# A nanobody on the helices of a bacterial hydrolase

The starting design is a nanobody (VHH) modelled against a helical surface of 2-amino-thiazoline-4-carboxylic acid hydrolase from Alphaproteobacteria, possibly just one domain of that enzyme. All structures and outcomes here come from computation, and none is a laboratory measurement.

Target sequence: MNSDIPILHRREIEARVIQPIYKEMVEAFGKKAALEVLSRAIASDAIVHGKNCAETQEGKNDIAGFVELFKLWTAEEALTIDLLEETNHVLSFNVTRCRYAEMYDKMGISEIGAVLSCGRDGNFCKGYNPDLTLERSQTIMRGASFCDFRYQLIDEEEDFTEE

Starting nanobody: QVQLQESGGGSVQAGGSLKLSCAASGRILIIILMGWFRQAPGQDREFVATIFINGLPVYADSVKGRFTISRDNAKNTGYLQMNSLKPEDTAVYYCAAIILIDLEALKFKAYWGQGTQVTVSS

This is the structural model for those sequences.
């Protein structure tokens, strides 16, 4: 498939198919079971997506490589970002506007927006580079005024220096 | 027009094993998800396990490590291997599936089997 499309477009296409499936799952299984099944499916897909990106990316799967990949998520101003820190081991920023959240609201599926998008972020890291971790205590999707993305890369090979 | 038929239920002593099958028949385009739910007398219907078309399983905590769900997409059949059975697993087990019924309209519908009894004696 075309891997070059902006992630915002990809999420819209995915959501349009997921929405009717989710509604049938809720009616048949109840909301608790439907959310659990959906959440696990999305998390698994995110891990696979991260692994595929790592395998096709040129160079190291480090912070710089991740920032380059992240352009697909920010394409078409899908996220408004306030960058706080970017080093070889740390990437910290706040998201102050999230068009993914606005899109899900327009579609009438805000209740699963966090599952469809926010729930991917840490799992993507697991697939991309197991030593890259995400800490995030709040999201716009869940009602906060901003998302606090705090990535750390724990890479023992980074201790090796050229002299 | 779509029917789900469970089989493989029965009685077994604690610690034993059973394998349930769920065969879907009729006008089927794509089975997106197949799963198992169970209901003991006087209890609400309880989620047990599901499996997506790509083979991804999801289990309830009460059965993890003991039950294994699988599916054969070519046969439109799902399976639940139940090991290390406990008296608490005694219930009627229902197969469920989410099936694409109209590709152009992107319509899906849930289907249920009639249930099969599993009895685990101590």
């Amino acid at each position: 498939m075309n891997s070059d499309i902006p992630i915002l477009h990809r999420r819209e296409i995915e959501a349009r198919v997921i929405q009717p499936i989710y509604k049938e799952m809720v009616e048949a299984f109840g909301k608790k079971a439907a959310l659990e099944v959906l959440s696990r499916a999305i998390a698994s897909d995110a891990i696979v997506h991260g692994k595929n990106c790592a395998e096709t990316q040129e160079g190291k799967n480090d912070i710089a490589g991740f920032v380059e990949l992240f352009k697909l998520w920010t394409a078409e101003e899908a996220l408004t970002i306030d960058l706080l820190e970017e080093t070889n081991h740390v990437l910290s920023f706040n998201v102050t506007r999230c068009r993914y959240a606005e899109m899900y609201d327009k579609m009438g599926i805000s209740e699963i927006g966090a599952v469809l998008s926010c729930g991917r972020d840490g799992n993507f890291c697991k697939g991309y580079n197991p030593d890259l971790t995400l800490e995030r205590s709040q999201t716009i999707m869940r009602g906060a005024s901003f998302c606090d993305f705090r990535y750390q890369l724990i890479d023992e090979e980074e201790d090796f220096t050229e002299e | 027009q779509v029917q789900l038929q469970e089989s493989g239920g029965g009685s077994v002593q604690a610690g034993g094993s059973l394998k349930l099958s769920c065969a879907a028949s009729g006008r089927i385009l794509i089975i997106i998800l197949m799963g198992w739910f169970r209901q003991a007398p006087g209890q609400d219907r309880e989620f047990v396990a599901t499996i997506f078309i790509n083979g991804l399983p999801v289990y309830a905590d009460s059965v993890k490590g003991r039950f294994t769900i699988s599916r054969d997409n070519a046969k439109n059949t799902g399976y639940l291997q139940m090991n290390s059975l406990k008296p608490e697993d005694t219930a009627v087990y229902y197969c469920a599936a989410i099936i694409l019924i109209d590709l152009e309209a992107l319509k899906f519908k849930a289907y249920w089997g009639q249930g099969t009894q599993v009895t685990v004696s101590s």

Residues are numbered sequentially along each chain, not by an antibody scheme.

The nanobody's CDR3 lies along one stretch of the target: Leu106 meets Val17, Phe108 covers Pro20 and Ile21, Ile98 touches Glu24, Met25 and Phe29, and the Ala110 backbone hydrogen-bonds to Glu24. Leu33 of CDR1 and the framework's Phe37 and Trp112 also gather around target Phe29. Framework Phe47, with Phe52, Leu56 and Val58 of CDR2, covers the target from Ala33 to Ser44.

Each trial alters the current lead, initially this design, and is compared with it.

## Across CDR3 and CDR2

Trial 1 makes the swap F108L, and the result is expected to be a much weaker binder. The binder's Phe108 rests on target Pro20 and Ile21, whereas with leucine the nanobody has no reliable placement. Leucine is also hydrophobic, so the loss probably reflects the missing ring, whose flat face suits a proline.

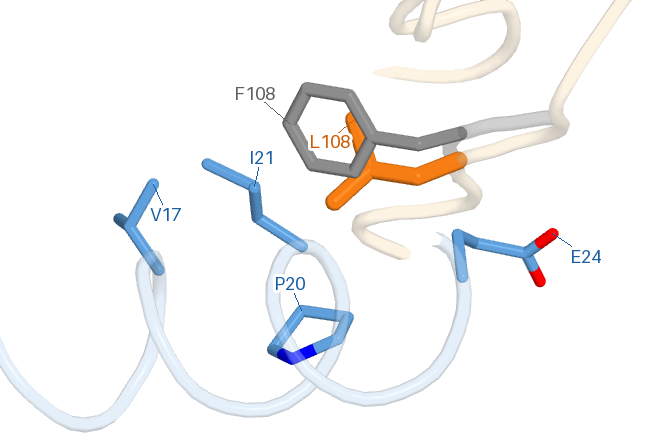
F108L near Val17, Pro20, Ile21 and Glu24, with the old side chain gray, the new one orange and target residues blue. Here and below, any dashes link polar atoms that lie close in one sampled model; the text counts only contacts that most of the models share.

In trial 2, Y59E is expected to give a stronger binder, and it becomes the current lead. Tyrosine and glutamate at this CDR2 position both merely graze target Glu36 and Arg40, so the local contacts do not explain the gain. Elsewhere, the binder's Leu33 comes to rest on target Met25.

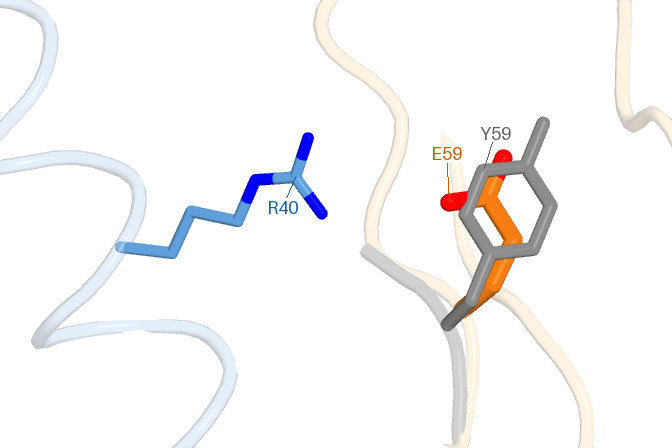
Y59E beside target Arg40.

Trial 3 combines F52T/L106P, and a much weaker binder is expected. Phe52 had covered target Val37 and Ala41 while Leu106 touched Val17, but now no dependable pose emerges. Threonine offers far less nonpolar surface and proline restricts the loop backbone, so either swap could be responsible.

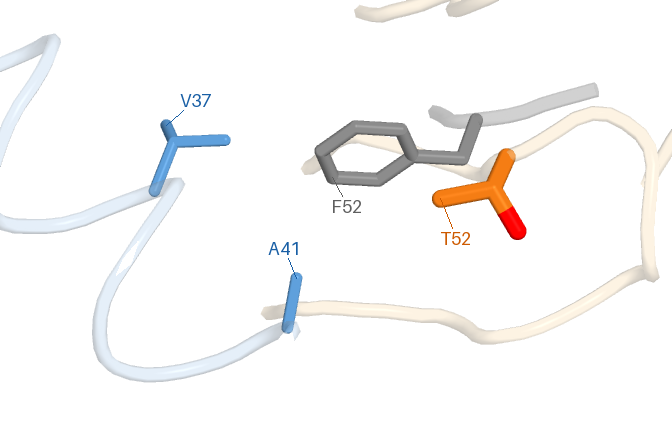
F52T with target Val37 and Ala41.

With A110Y, trial 4 is also expected to be a much weaker binder. Ala110 in CDR3 hydrogen-bonds to target Glu24 through its backbone, which tyrosine could do in principle, yet the nanobody no longer settles convincingly. The long phenolic side chain may fit poorly here.

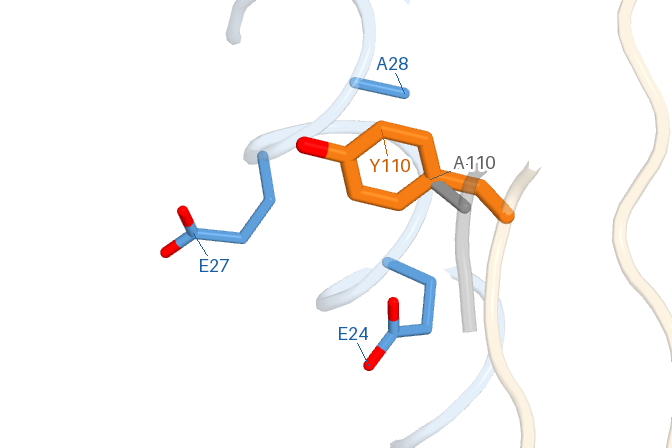
A110Y near target Glu24, Glu27 and Ala28.

Trial 5 introduces P57L/V58I in CDR2 and is expected to be a weaker binder. Ile58 touches target Val37 and Arg40 just as valine did, and Leu57 only brushes Arg40 where proline had no lasting contact. Losing the proline's stiffness or crowding position 58 might matter, but the contacts do not settle it.

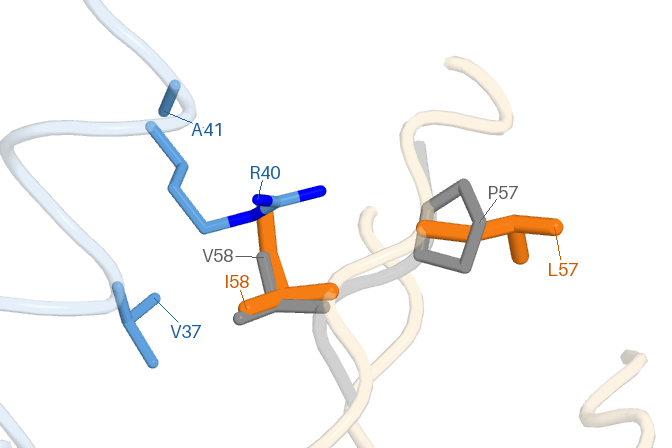
P57L/V58I with target Val37, Arg40 and Ala41.

## CDR1 and CDR3 beside target Ile21 and Glu24

The swap in trial 6 is I32T, and the predicted binding is about the same. Ile32 in CDR1 only skims target Ile21, and threonine makes no consistent contact, so there was apparently little to lose. The current lead keeps isoleucine.

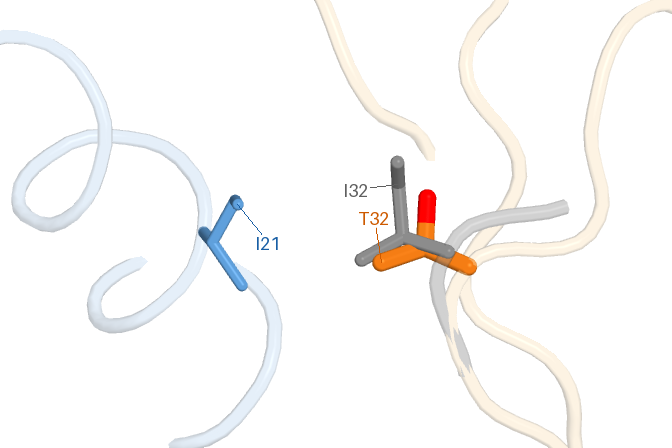
I32T beside target Ile21.

Trial 7 tries A110H, which is expected to be a stronger binder and takes over as the current lead. Histidine keeps the backbone hydrogen bond to target Glu24, adds a further hydrogen bond to that residue, and lies against Glu24, Glu27 and Ala28. Nearby, the binder's Leu106 gains contact with Pro20 and Phe108 with Glu24, while Ile98 loses Phe29.

Tyrosine fared badly at this same position, so adding a ring is not enough. Histidine's shorter, polar side chain plausibly has the right reach and chemistry for this acidic patch.

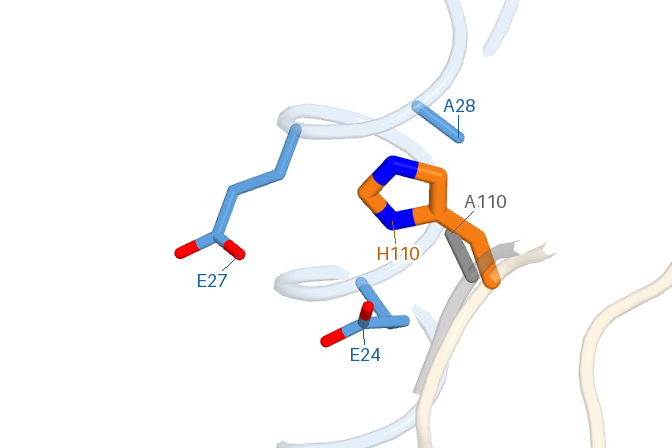
A110H with target Glu24, Glu27 and Ala28.

## CDR2 along target Val37 to Asp45

Trial 8 reverses a charge with E59R, and the expected binding strength is essentially unchanged. In the current lead, Glu59 hydrogen-bonds to target Arg40 through its backbone, and arginine does likewise. This argues against charge attraction as the reason Y59E helped; removing the tyrosine may have mattered more. Glu59 stays.

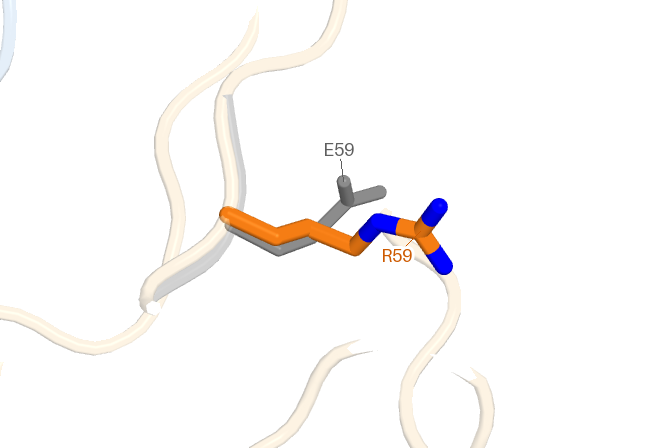
E59R, with no target residue close enough to be drawn.

For trial 9, F52M/L56R, the expectation is a much weaker binder. Arg56 forms a salt bridge with target Asp45 in place of leucine's contacts with Ala41 and Ser44, and Met52 loses phenylalanine's hold on Val37 and Ala41. An exposed ion pair seems poor compensation for nonpolar packing, though the cost cannot be assigned to one swap.

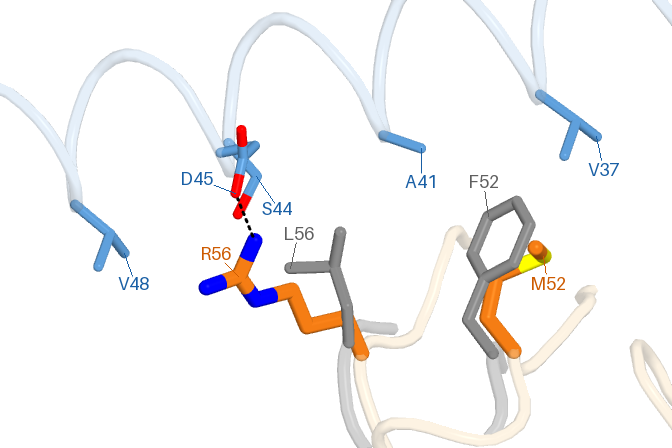
F52M/L56R near target Val37, Ala41, Ser44, Asp45 and Val48.

L56V, in trial 10, is expected to bind about as well as the current lead, which is retained. The shorter valine gives up leucine's packing on target Ala41 and Ser44 and only grazes Ser44. Full contact here therefore seems dispensable in this design.

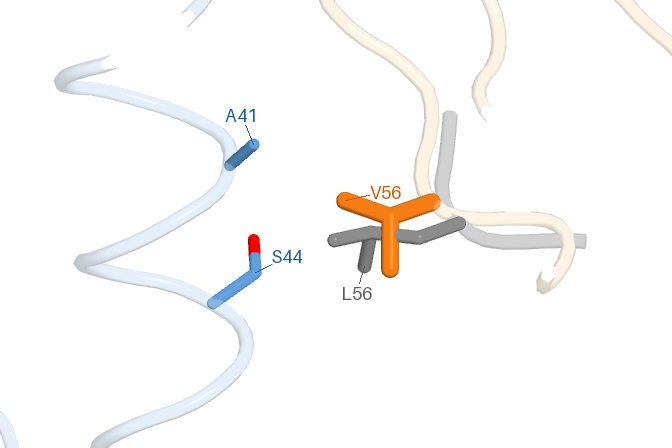
L56V with target Ala41 and Ser44.

Trial 11 shrinks side chains with T50S/L56G, and a weaker binder is expected. Ser50 keeps only a faint touch on target Val37, which threonine packed against, and Gly56 makes no steady contact. The binder's Phe47 also loses target Glu36. Thinner packing or a floppier, glycine-containing loop could each contribute.

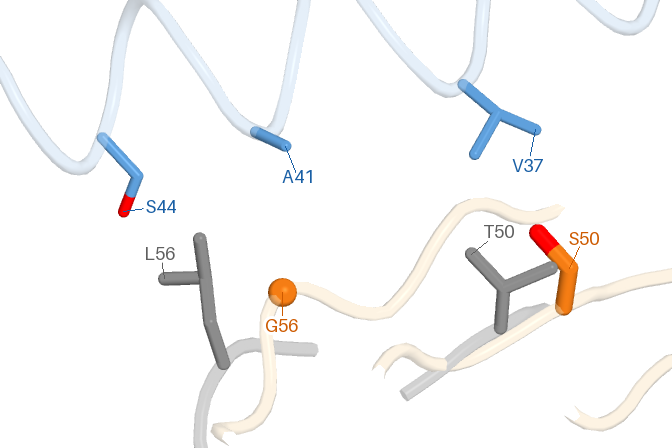
T50S/L56G with target Val37, Ala41 and Ser44.

Trial 12 pairs L56F/L106A and is expected to be a much weaker binder. Phe56 preserves the contacts with target Ala41 and Ser44, but Ala106 in CDR3 no longer reaches Val17 and Pro20. The binder's Ala96 picks up target Phe29. The lost packing makes position 106 the likelier cause, although neither swap is tested alone.

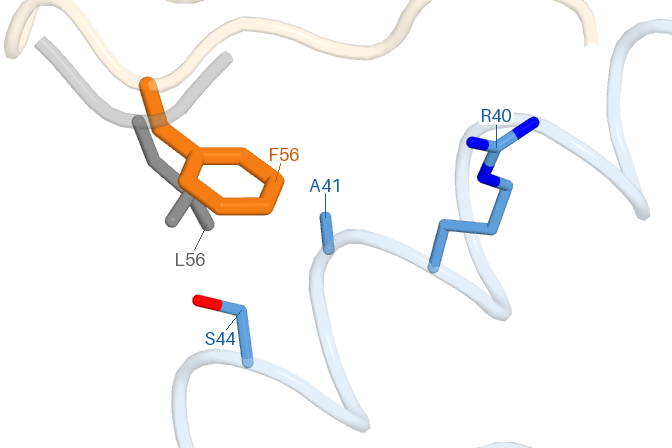
L56F with target Arg40, Ala41 and Ser44.

After V58Y in trial 13, predicted binding stays about level, and the swap is not kept. Tyrosine extends valine's contact with target Arg40 to Glu36 and Val37, and the binder's Ile98 regains Phe29. However, the binder loses Phe47's contact with Glu36, along with the Glu59 backbone hydrogen bond and the Asp61 salt bridge to Arg40. The gains and losses appear to cancel.

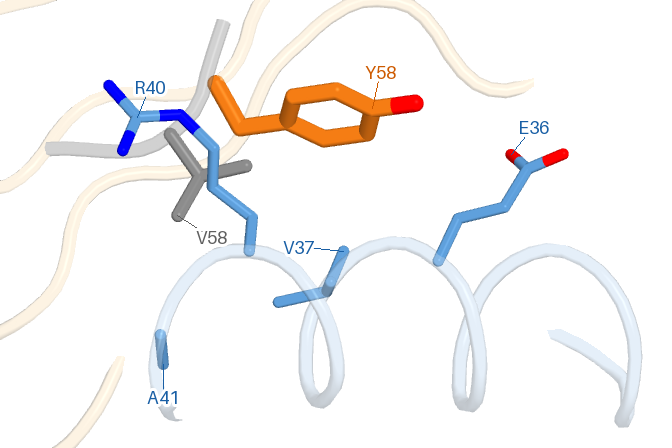
V58Y with target Glu36, Val37, Arg40 and Ala41.

Trial 14 brings in T50V/A105K, is expected to be a stronger binder, and becomes the current lead. Val50 sits on target Val37 as threonine did, with a methyl replacing the hydroxyl, which should suit a nonpolar neighbor. Position 105 in CDR3 has no stable contact as alanine or lysine. The contact pattern is unchanged, and neither swap can be credited separately.

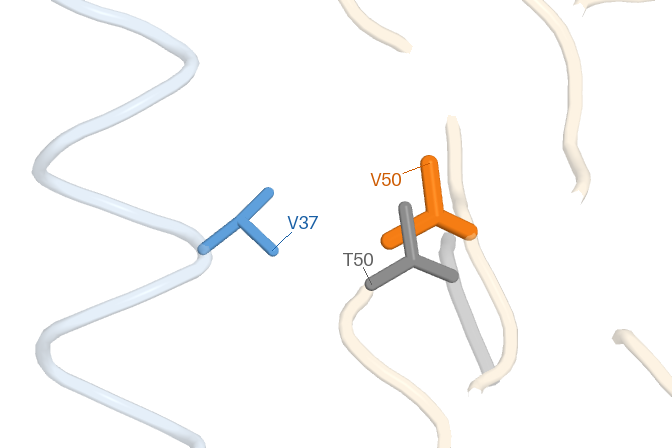
T50V beside target Val37.

In trial 15, L56I is expected to produce a weaker binder. Isoleucine only brushes target Ser44, where leucine lay against both Ala41 and Ser44. Valine lost the same contacts in an earlier lead without a clear penalty, so that loss alone does not account for the result.

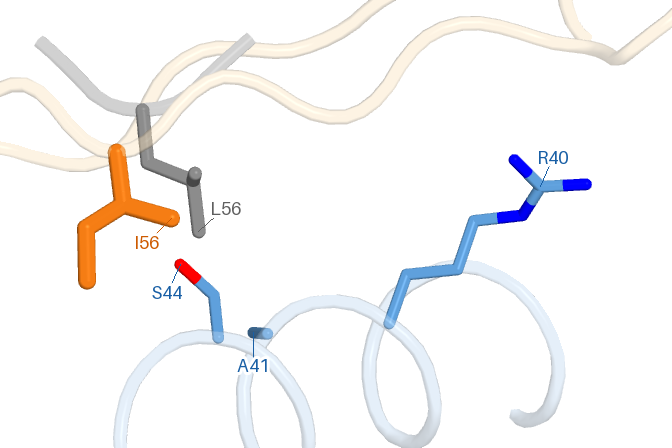
L56I with target Arg40, Ala41 and Ser44.

## Contacts at target Arg40 and Pro20

Trial 16 makes V58I/F108Q, for which a much weaker binder is expected. Ile58 adds target Val37 and Ala41 to valine's contact with Arg40. Gln108, however, only skims Pro20, Ile21 and Glu24, which phenylalanine covered, and the binder's Leu106 loses Val17 and Pro20, although Trp112 gains Ala28. Given trial 1, losing the ring is the likelier problem, but V58I also featured in the setback of trial 5 and may contribute.

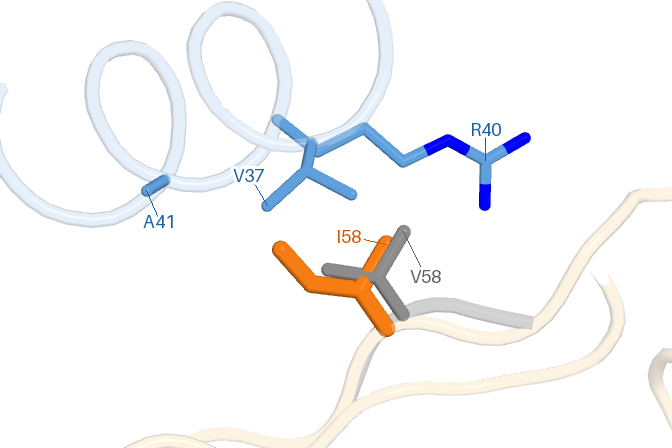
V58I with target Val37, Arg40 and Ala41.

## The whole interface

The best design overall comes from trial 14 and carries T50V/Y59E/A105K/A110H. It is expected to be a much stronger binder than the starting nanobody, though its modelled interface earns only moderate confidence.

Final nanobody: QVQLQESGGGSVQAGGSLKLSCAASGRILIIILMGWFRQAPGQDREFVAVIFINGLPVEADSVKGRFTISRDNAKNTGYLQMNSLKPEDTAVYYCAAIILIDLEKLKFKHYWGQGTQVTVSS

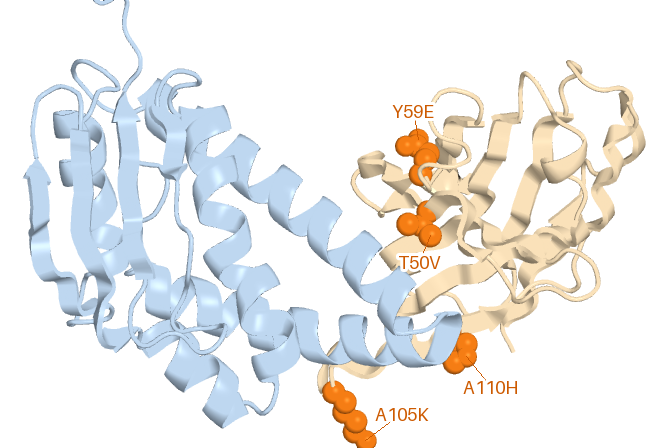
The final complex, with the target pale blue, the binder pale orange and side chains that differ from the start as orange spheres.

## What this target wants from a binder

The predictions favor nonpolar cover of the target's helices, with a well-fitted polar contact at Glu24. In CDR3, they favor Phe108 over target Pro20 and Ile21, and His110 hydrogen-bonding to Glu24. Leucine at 106, against Val17 and Pro20, also looks important, though it was only changed alongside other swaps. The binder's Phe37 and Trp112 at target Phe29, and Leu33 and Ile98 at Met25, contribute contacts but remain untested.

In CDR2, the favored pattern is Val50 and Phe52 over target Val37, with Phe52 also reaching Ala41; the evidence for both comes from paired swaps. Position 56 does well with leucine and tolerated valine. Position 58 accepts valine or tyrosine, and at 59 glutamate is preferred to tyrosine, with arginine doing about as well.

The predictions argue against replacing the ring at 108, or placing tyrosine at 110 or isoleucine at 56, and more tentatively against shortening Leu106 or giving up Phe52. An added salt bridge or a wider contact patch is a poor bargain if the existing packing is lost along the way.